Student: The target is cell division protein ZapA from Tateyamaria: MTVTVGTVAQNPLLEGHVQRLLQELDALPQQEKTSAALAITAGLLEYAAYEMAQSDEARQVARLILLAADMERTAEDLRGEATRADQH

The starting nanobody is: QVQLVESGGGLVQAGGSLRLSCAASGSVSSIGIMGWYRQAPGKERELVAAIIVNNGSPYYADSVKGRFTISRDNAKNTVYLQMNSLKPEDTAVYYCAAVELRPFKKYWGQGTQVTVSS

Folding the sequences together gives this model.
Amino acid sequence: MTVTVGTVAQNPLLEGHVQRLLQELDALPQQEKTSAALAITAGLLEYAAYEMAQSDEARQVARLILLAADMERTAEDLRGEATRADQH
Amino acid sequence: QVQLVESGGGLVQAGGSLRLSCAASGSVSSIGIMGWYRQAPGKERELVAAIIVNNGSPYYADSVKGRFTISRDNAKNTVYLQMNSLKPEDTAVYYCAAVELRPFKKYWGQGTQVTVSS
């Protein structure tokens, strides 16, 4: 029996989309998997920050934006290292 | 698609003030968040201030609250950072950033150096 950890999924459609995203990440070249996952995560954090800022409770917006920036920077650094290694 | 150009950096004595500008051009209609980040040598990039484009709500890192003010000129797609009571610890390269939300894409400027001498 396979049990999917669906902590994101009170919504079965969202759970299905997350599983498809993970499958597509698994299909990437090994050197691209981490940077792609981090870039996607950074985008989701900024989406969450934007939505939080639309509500009356915006206590964590700056923290989420900071976390997203750190992840995107790391993803860019990893992509830059891979590009330099390929070029000789 | 989106270009960000920072200006206003420079050398200033502690206690002084500077005003940074960031002009956004290109396909700017779907930008939802603009902000300022900074990176000192040997340190990670950190958020300084952010502004939500559609409602103007500002957010600040604790280290700059009360000293820095972020604002936006909607007509020019330009974001400003007024930096008062500057300290040597504020020395860093300051980067403007803009976030598109559909699709997710983040744009960075080239950075502008701020140096605060004691």

Tutor: All the structures and binding effects we discuss are computed, and none is measured.

Student: Numbering sequentially along each chain, what does I33L/I52S do in CDR1 and CDR2?

Tutor: Computed binding goes down. Neither the start nor this variant has a reliable placement on the target, so contacts can't explain why.

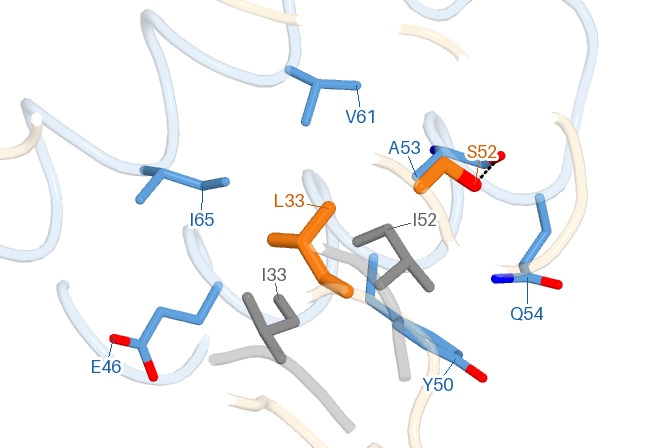
I33L/I52S near target Glu46, Tyr50 and Ala53, with old side chains gray, new ones orange and target residues blue. Dashes in these pictures mark polar contacts in a single prediction; the text goes by what most predictions agree on, which may be fewer bonds.

Student: What about N55Y/V99H, in CDR2 and CDR3?

Tutor: The predicted effect is negative. Both side chains become larger rings, but the binder's position stays uncertain and the start remains ahead.

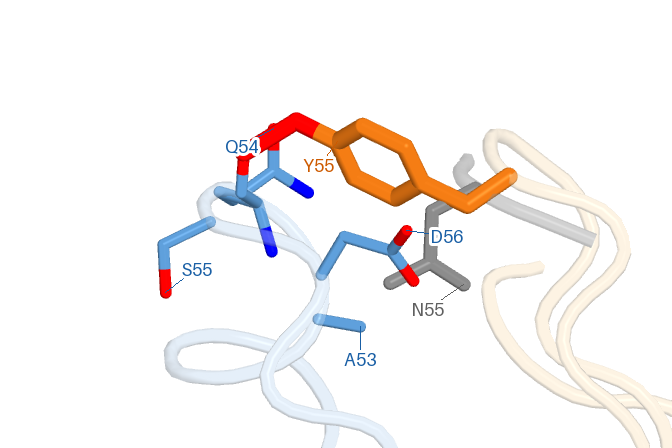
N55Y near target Ala53 and Gln54.

Student: And E100V in CDR3?

Tutor: Predicted binding is improved, making this the best design so far. The binder now settles against the target's helices, although Val100 has no consistent contact there. Removing a negative charge may help near an acidic surface, but that is an inference.

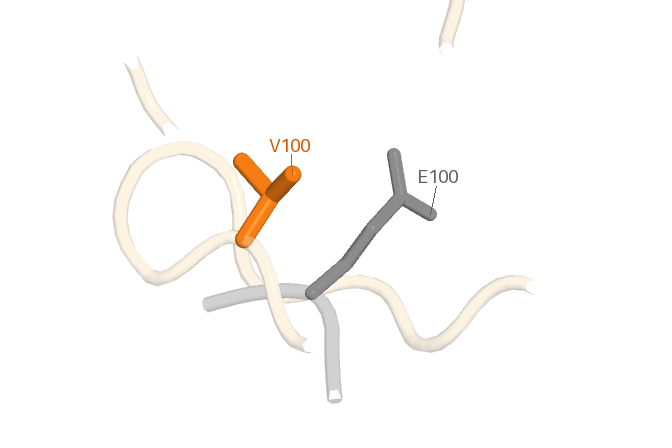
E100V, with no target residue close enough to be drawn.

Student: How does I52V fare?

Tutor: Computed binding goes down. The binder's Ile52 rests against target Tyr50 and Ala53, and with valine the placement becomes unreliable. Valine is only one carbon smaller, which suggests a close hydrophobic fit.

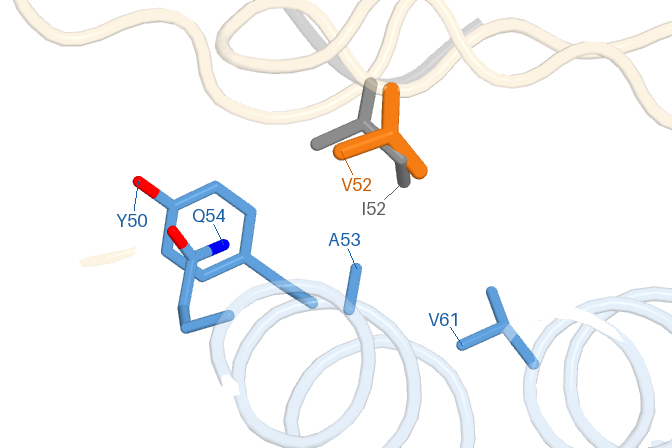
I52V near target Tyr50 and Ala53.

Student: What happens with G32N/R102Q, in CDR1 and CDR3?

Tutor: Predicted binding is sharply reduced, and the binder has no settled position. Its Gly32 only grazed target Tyr50 and its Arg102 had no lasting partner, so the old contacts don't account for this.

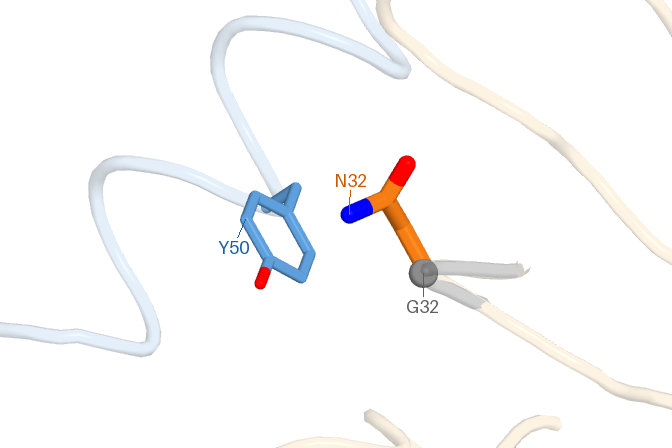
G32N beside target Tyr50.

Student: And I52W/Y59M, both in CDR2?

Tutor: The pair is computed to be strongly unfavorable. It alters both the binder's Ile52 and its Tyr59, which lies on target Val61, Ala62 and Ile65, and no dependable arrangement survives. Tryptophan may be too bulky, though either change could be responsible.

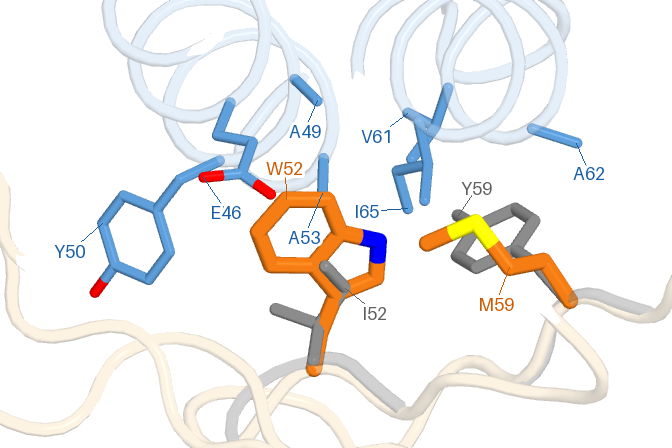
I52W/Y59M near target Tyr50, Ala53, Val61 and Ile65.

Student: What does I33V/F104L do?

Tutor: Computed binding goes down steeply. The binder's Ile33 sat against target Glu46 and Tyr50, while Phe104 in CDR3 covered target Gly43, where the missing side chain leaves room for a ring. Both replacements are smaller and may leave gaps, but the model can't place the variant reliably.

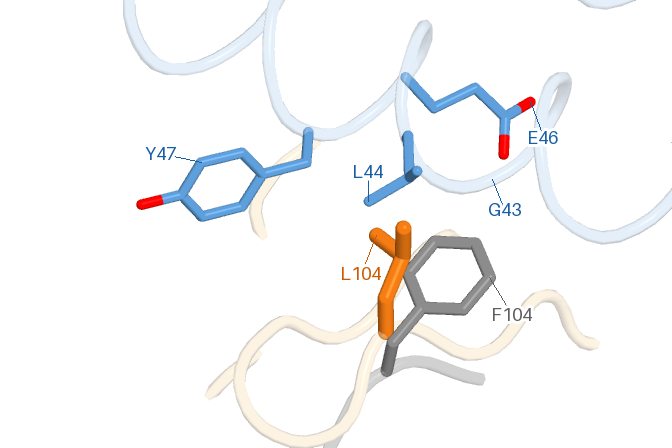
F104L near target Gly43, Leu44 and Tyr47.

Student: How about N54Y/Y59F in CDR2?

Tutor: The predicted effect is strongly negative, with the docking uncertain. The binder's Asn54 hydrogen-bonded to target Tyr50 and Gln54, which a much longer tyrosine may be unable to do. Position 59 loses its hydroxyl too, so the effects can't be separated.

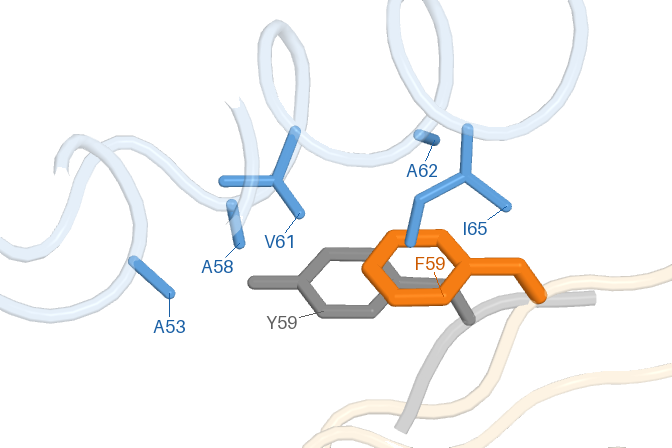
Y59F near target Val61, Ala62 and Ile65.

Student: And L101E in CDR3?

Tutor: Predicted binding is greatly reduced, and the binder loses its defined position. Its Leu101 nestled against target Tyr47 and Tyr50. Glutamate probably suits those rings poorly, since burying a charge means stripping away its water.

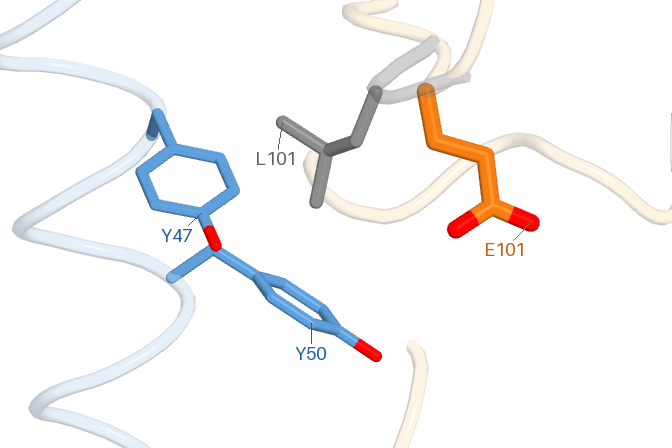
L101E near target Tyr47 and Tyr50.

Student: What comes of I33V/I52A?

Tutor: It is computed to be very unfavorable, leaving no trustworthy placement. Both binder isoleucines leaned on target Tyr50, and shortening them together plausibly removes much of the support around that ring.

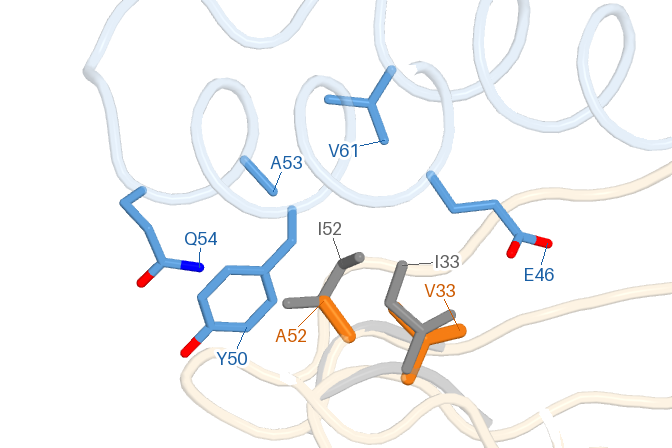
I33V/I52A near target Glu46, Tyr50 and Ala53.

Student: What about G32N/V99T?

Tutor: Computed binding goes up, and this becomes the best design so far. The binder's Asn32 lies against target Tyr50, which glycine only brushed. Its Thr99 presses on target Glu46 and hydrogen-bonds to it, as valine could not. Either change may contribute, and the earlier G32N/R102Q result evidently doesn't rule out asparagine.

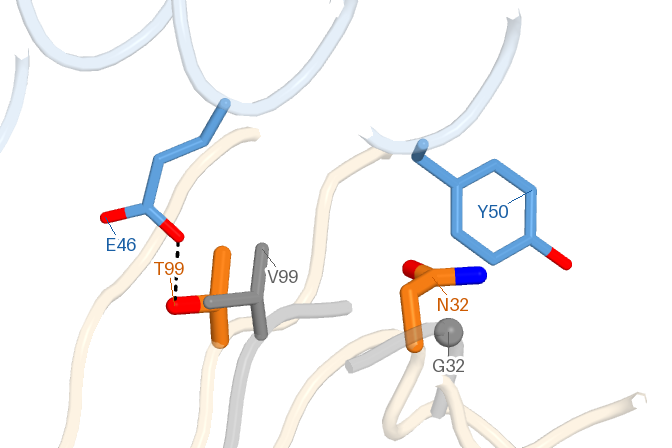
G32N/V99T beside target Tyr50 and Glu46.

Student: And I33V/F104Y?

Tutor: Predicted binding is reduced. The binder's Tyr104 still covers target Gly43 and adds a hydrogen bond to Glu46, but its Val33 only skims Glu46, Tyr50 and Ile65. Looser packing may outweigh the new bond, though I33V is never tested alone.

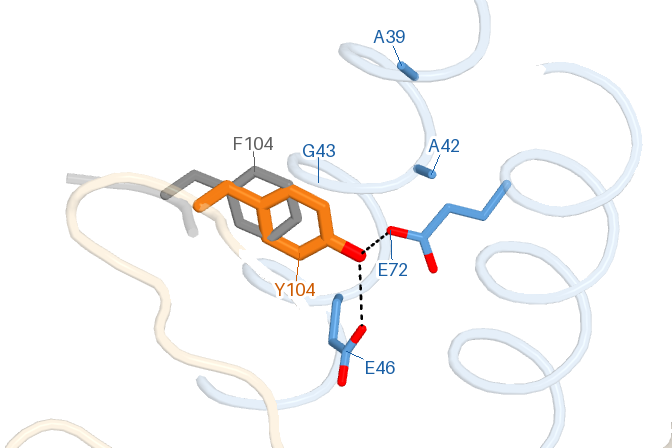
F104Y near target Gly43 and Glu46.

Student: How does S30G/T99K turn out?

Tutor: The predicted effect is positive, and both changes are kept. The binder's Lys99 forms a salt bridge with target Glu46 in place of threonine's hydrogen bond, and its Phe104 gains contact with target Leu44 and Tyr47. Position 30 in CDR1 has no regular partner either way, so the charge pairing is the likelier, unproven, cause.

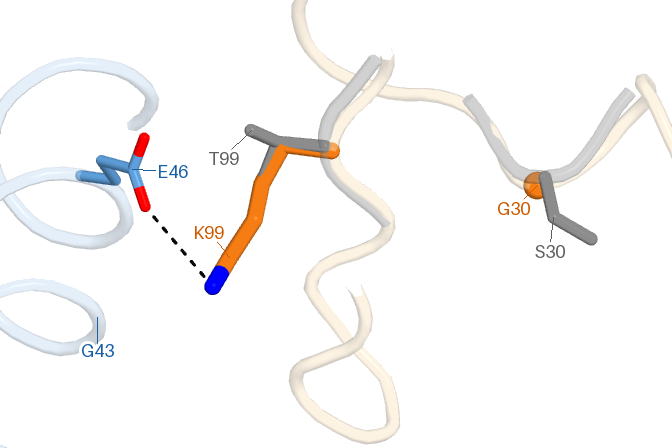
S30G/T99K, with target Gly43 and Glu46.

Student: What does N32D/N54S do?

Tutor: Computed binding goes down, although the contacts look the same. The binder's Asp32 still meets target Tyr50, and its Ser54 still hydrogen-bonds to Tyr50 and Gln54. The added negative charge might cost something, but the contacts don't settle it.

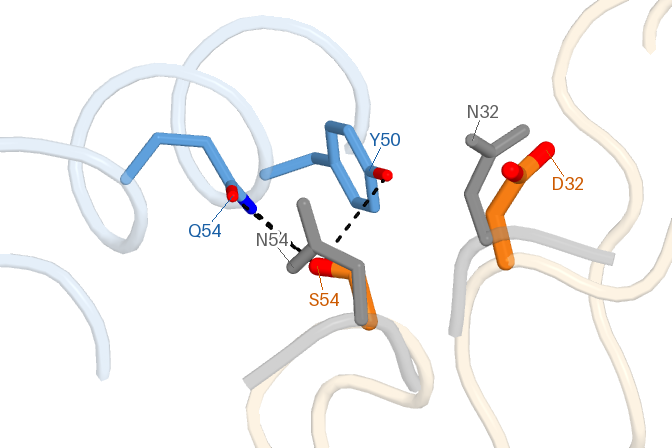
N32D/N54S near target Tyr50 and Gln54.

Student: And I52Y/K106H?

Tutor: Predicted binding is heavily reduced, and the placement turns doubtful. The binder's Lys106 in CDR3 made salt bridges with target Glu46 and Glu72, which a shorter, mostly neutral histidine is unlikely to keep. Tyrosine may also crowd the space Ile52 filled.

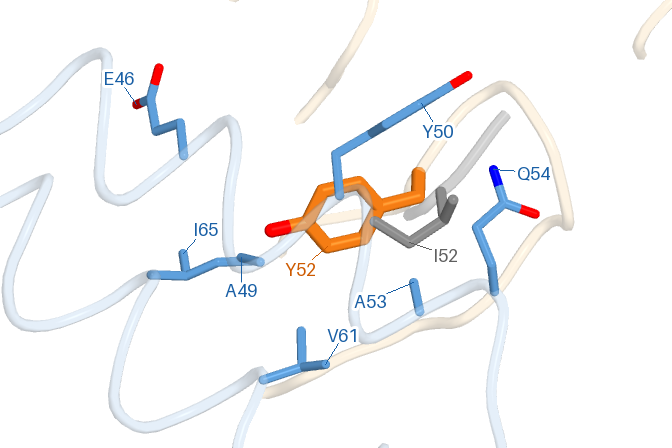
I52Y near target Tyr50, Ala53 and Val61.

Student: What about I52F by itself?

Tutor: It is computed to be strongly unfavorable. The ring keeps target Tyr50 and Ala53 and reaches Ala49, Val61 and Ile65. However, the binder's Ala50 leaves target Ile65, its Asn54 loses the bond to Gln54, and its Phe104 leaves Tyr47. Even with binder Leu47 gaining target Ala69, the extra bulk seems to disturb the wider fit.

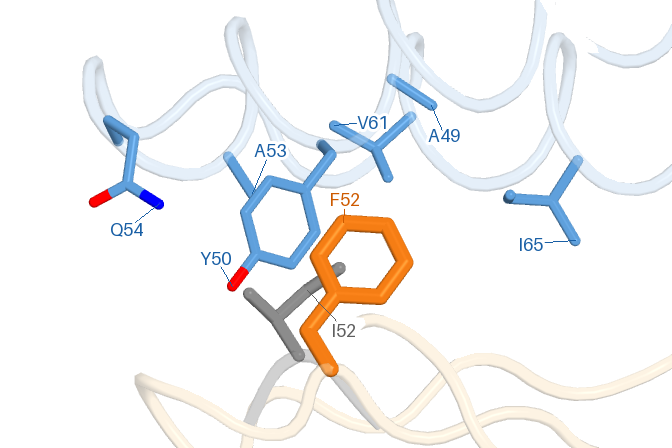
I52F near target Ala49, Tyr50, Ala53, Val61 and Ile65.

Student: And K99A?

Tutor: Computed binding goes down a long way, and the binder no longer sits reliably. Alanine gives up both the salt bridge and the packing against target Glu46. Valine and threonine allowed a defined complex in earlier designs, so lost bulk may matter alongside lost charge.

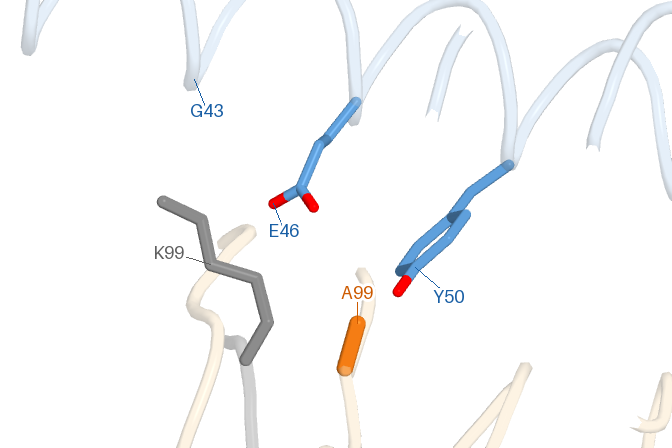
K99A near target Glu46.

Student: What happens with N55I/P103L?

Tutor: Predicted binding is improved, giving a new best design so far. The binder's Ile55 trades a hydrogen bond to the backbone of target Ala53 for hydrophobic contact with that residue, while Leu103 in CDR3, like proline, finds no stable partner. Binder Glu44, Leu47 and Phe104 gain target Asp77, Ala69 and Ile40, respectively. Binder Arg45 loses a backbone hydrogen bond to target Arg73, and Phe104 leaves Tyr47. The interface shifts broadly, and neither change can take sole credit.

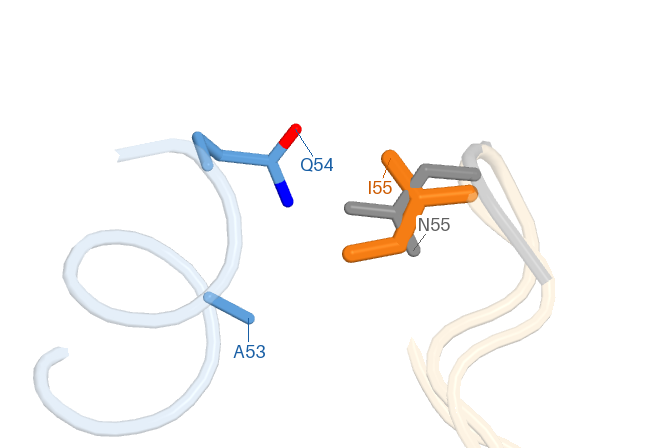
N55I near target Ala53 and Gln54.

Student: And Y59L?

Tutor: Predicted binding is essentially unchanged, so tyrosine stays. Leucine keeps target Ala62 and Ile65, while binder Ile52 takes over Val61. Binder Ile55 gains target Gln54 and Arg45 regains its bond to Arg73, but Ala50 loses Ile65. These shifts appear to balance out.

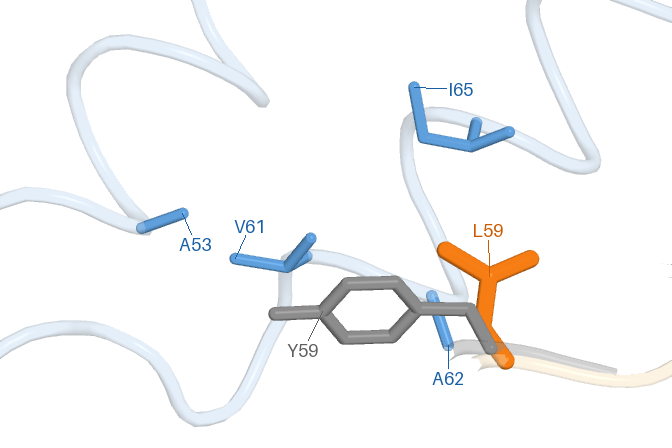
Y59L near target Val61, Ala62 and Ile65.

Student: Which design is best overall?

Tutor: The one carrying S30G/G32N/N55I/V99K/E100V/P103L. Its predicted binding is greatly improved over the start, with moderate confidence in the interface. Its sequence is: QVQLVESGGGLVQAGGSLRLSCAASGSVSGINIMGWYRQAPGKERELVAAIIVNIGSPYYADSVKGRFTISRDNAKNTVYLQMNSLKPEDTAVYYCAAKVLRLFKKYWGQGTQVTVSS

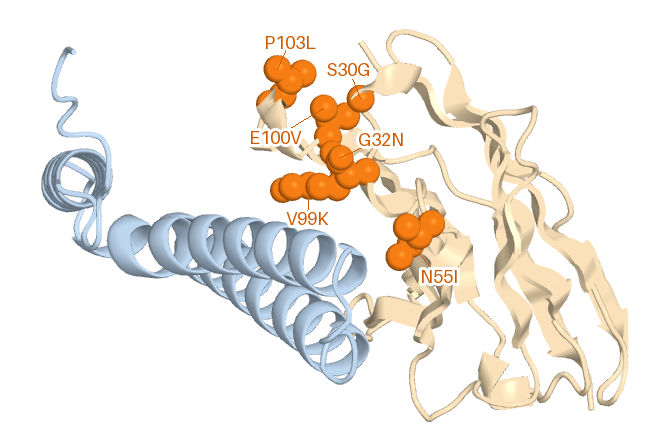
The final complex, with the target pale blue, the binder pale orange and side chains that differ from the start as orange spheres.

Student: So what does this target want from a binder?

Tutor: The predictions favor close packing around target Tyr50 by binder Asn32, Ile33, Ile52 and Leu101, with Asn54 supplying hydrogen bonds. They favor positive charge toward target Glu46 and Glu72, from Lys99 and Lys106. Hydrophobic side chains cover the nonpolar patches: binder Phe104 over target Ile40, Gly43 and Leu44, Ile55 on Ala53, and tyrosine or leucine at 59 on Ala62 and Ile65. In the framework, Leu47 meets target Ile65, Leu66 and Ala69, while Glu44 and Arg45 pair with target Arg73 and Glu76.

They disfavor glutamate at binder positions 100 and 101, alanine at 99, and either shrinking or enlarging Ile52. Shortening Ile33 also looks risky, though that evidence comes only from paired changes.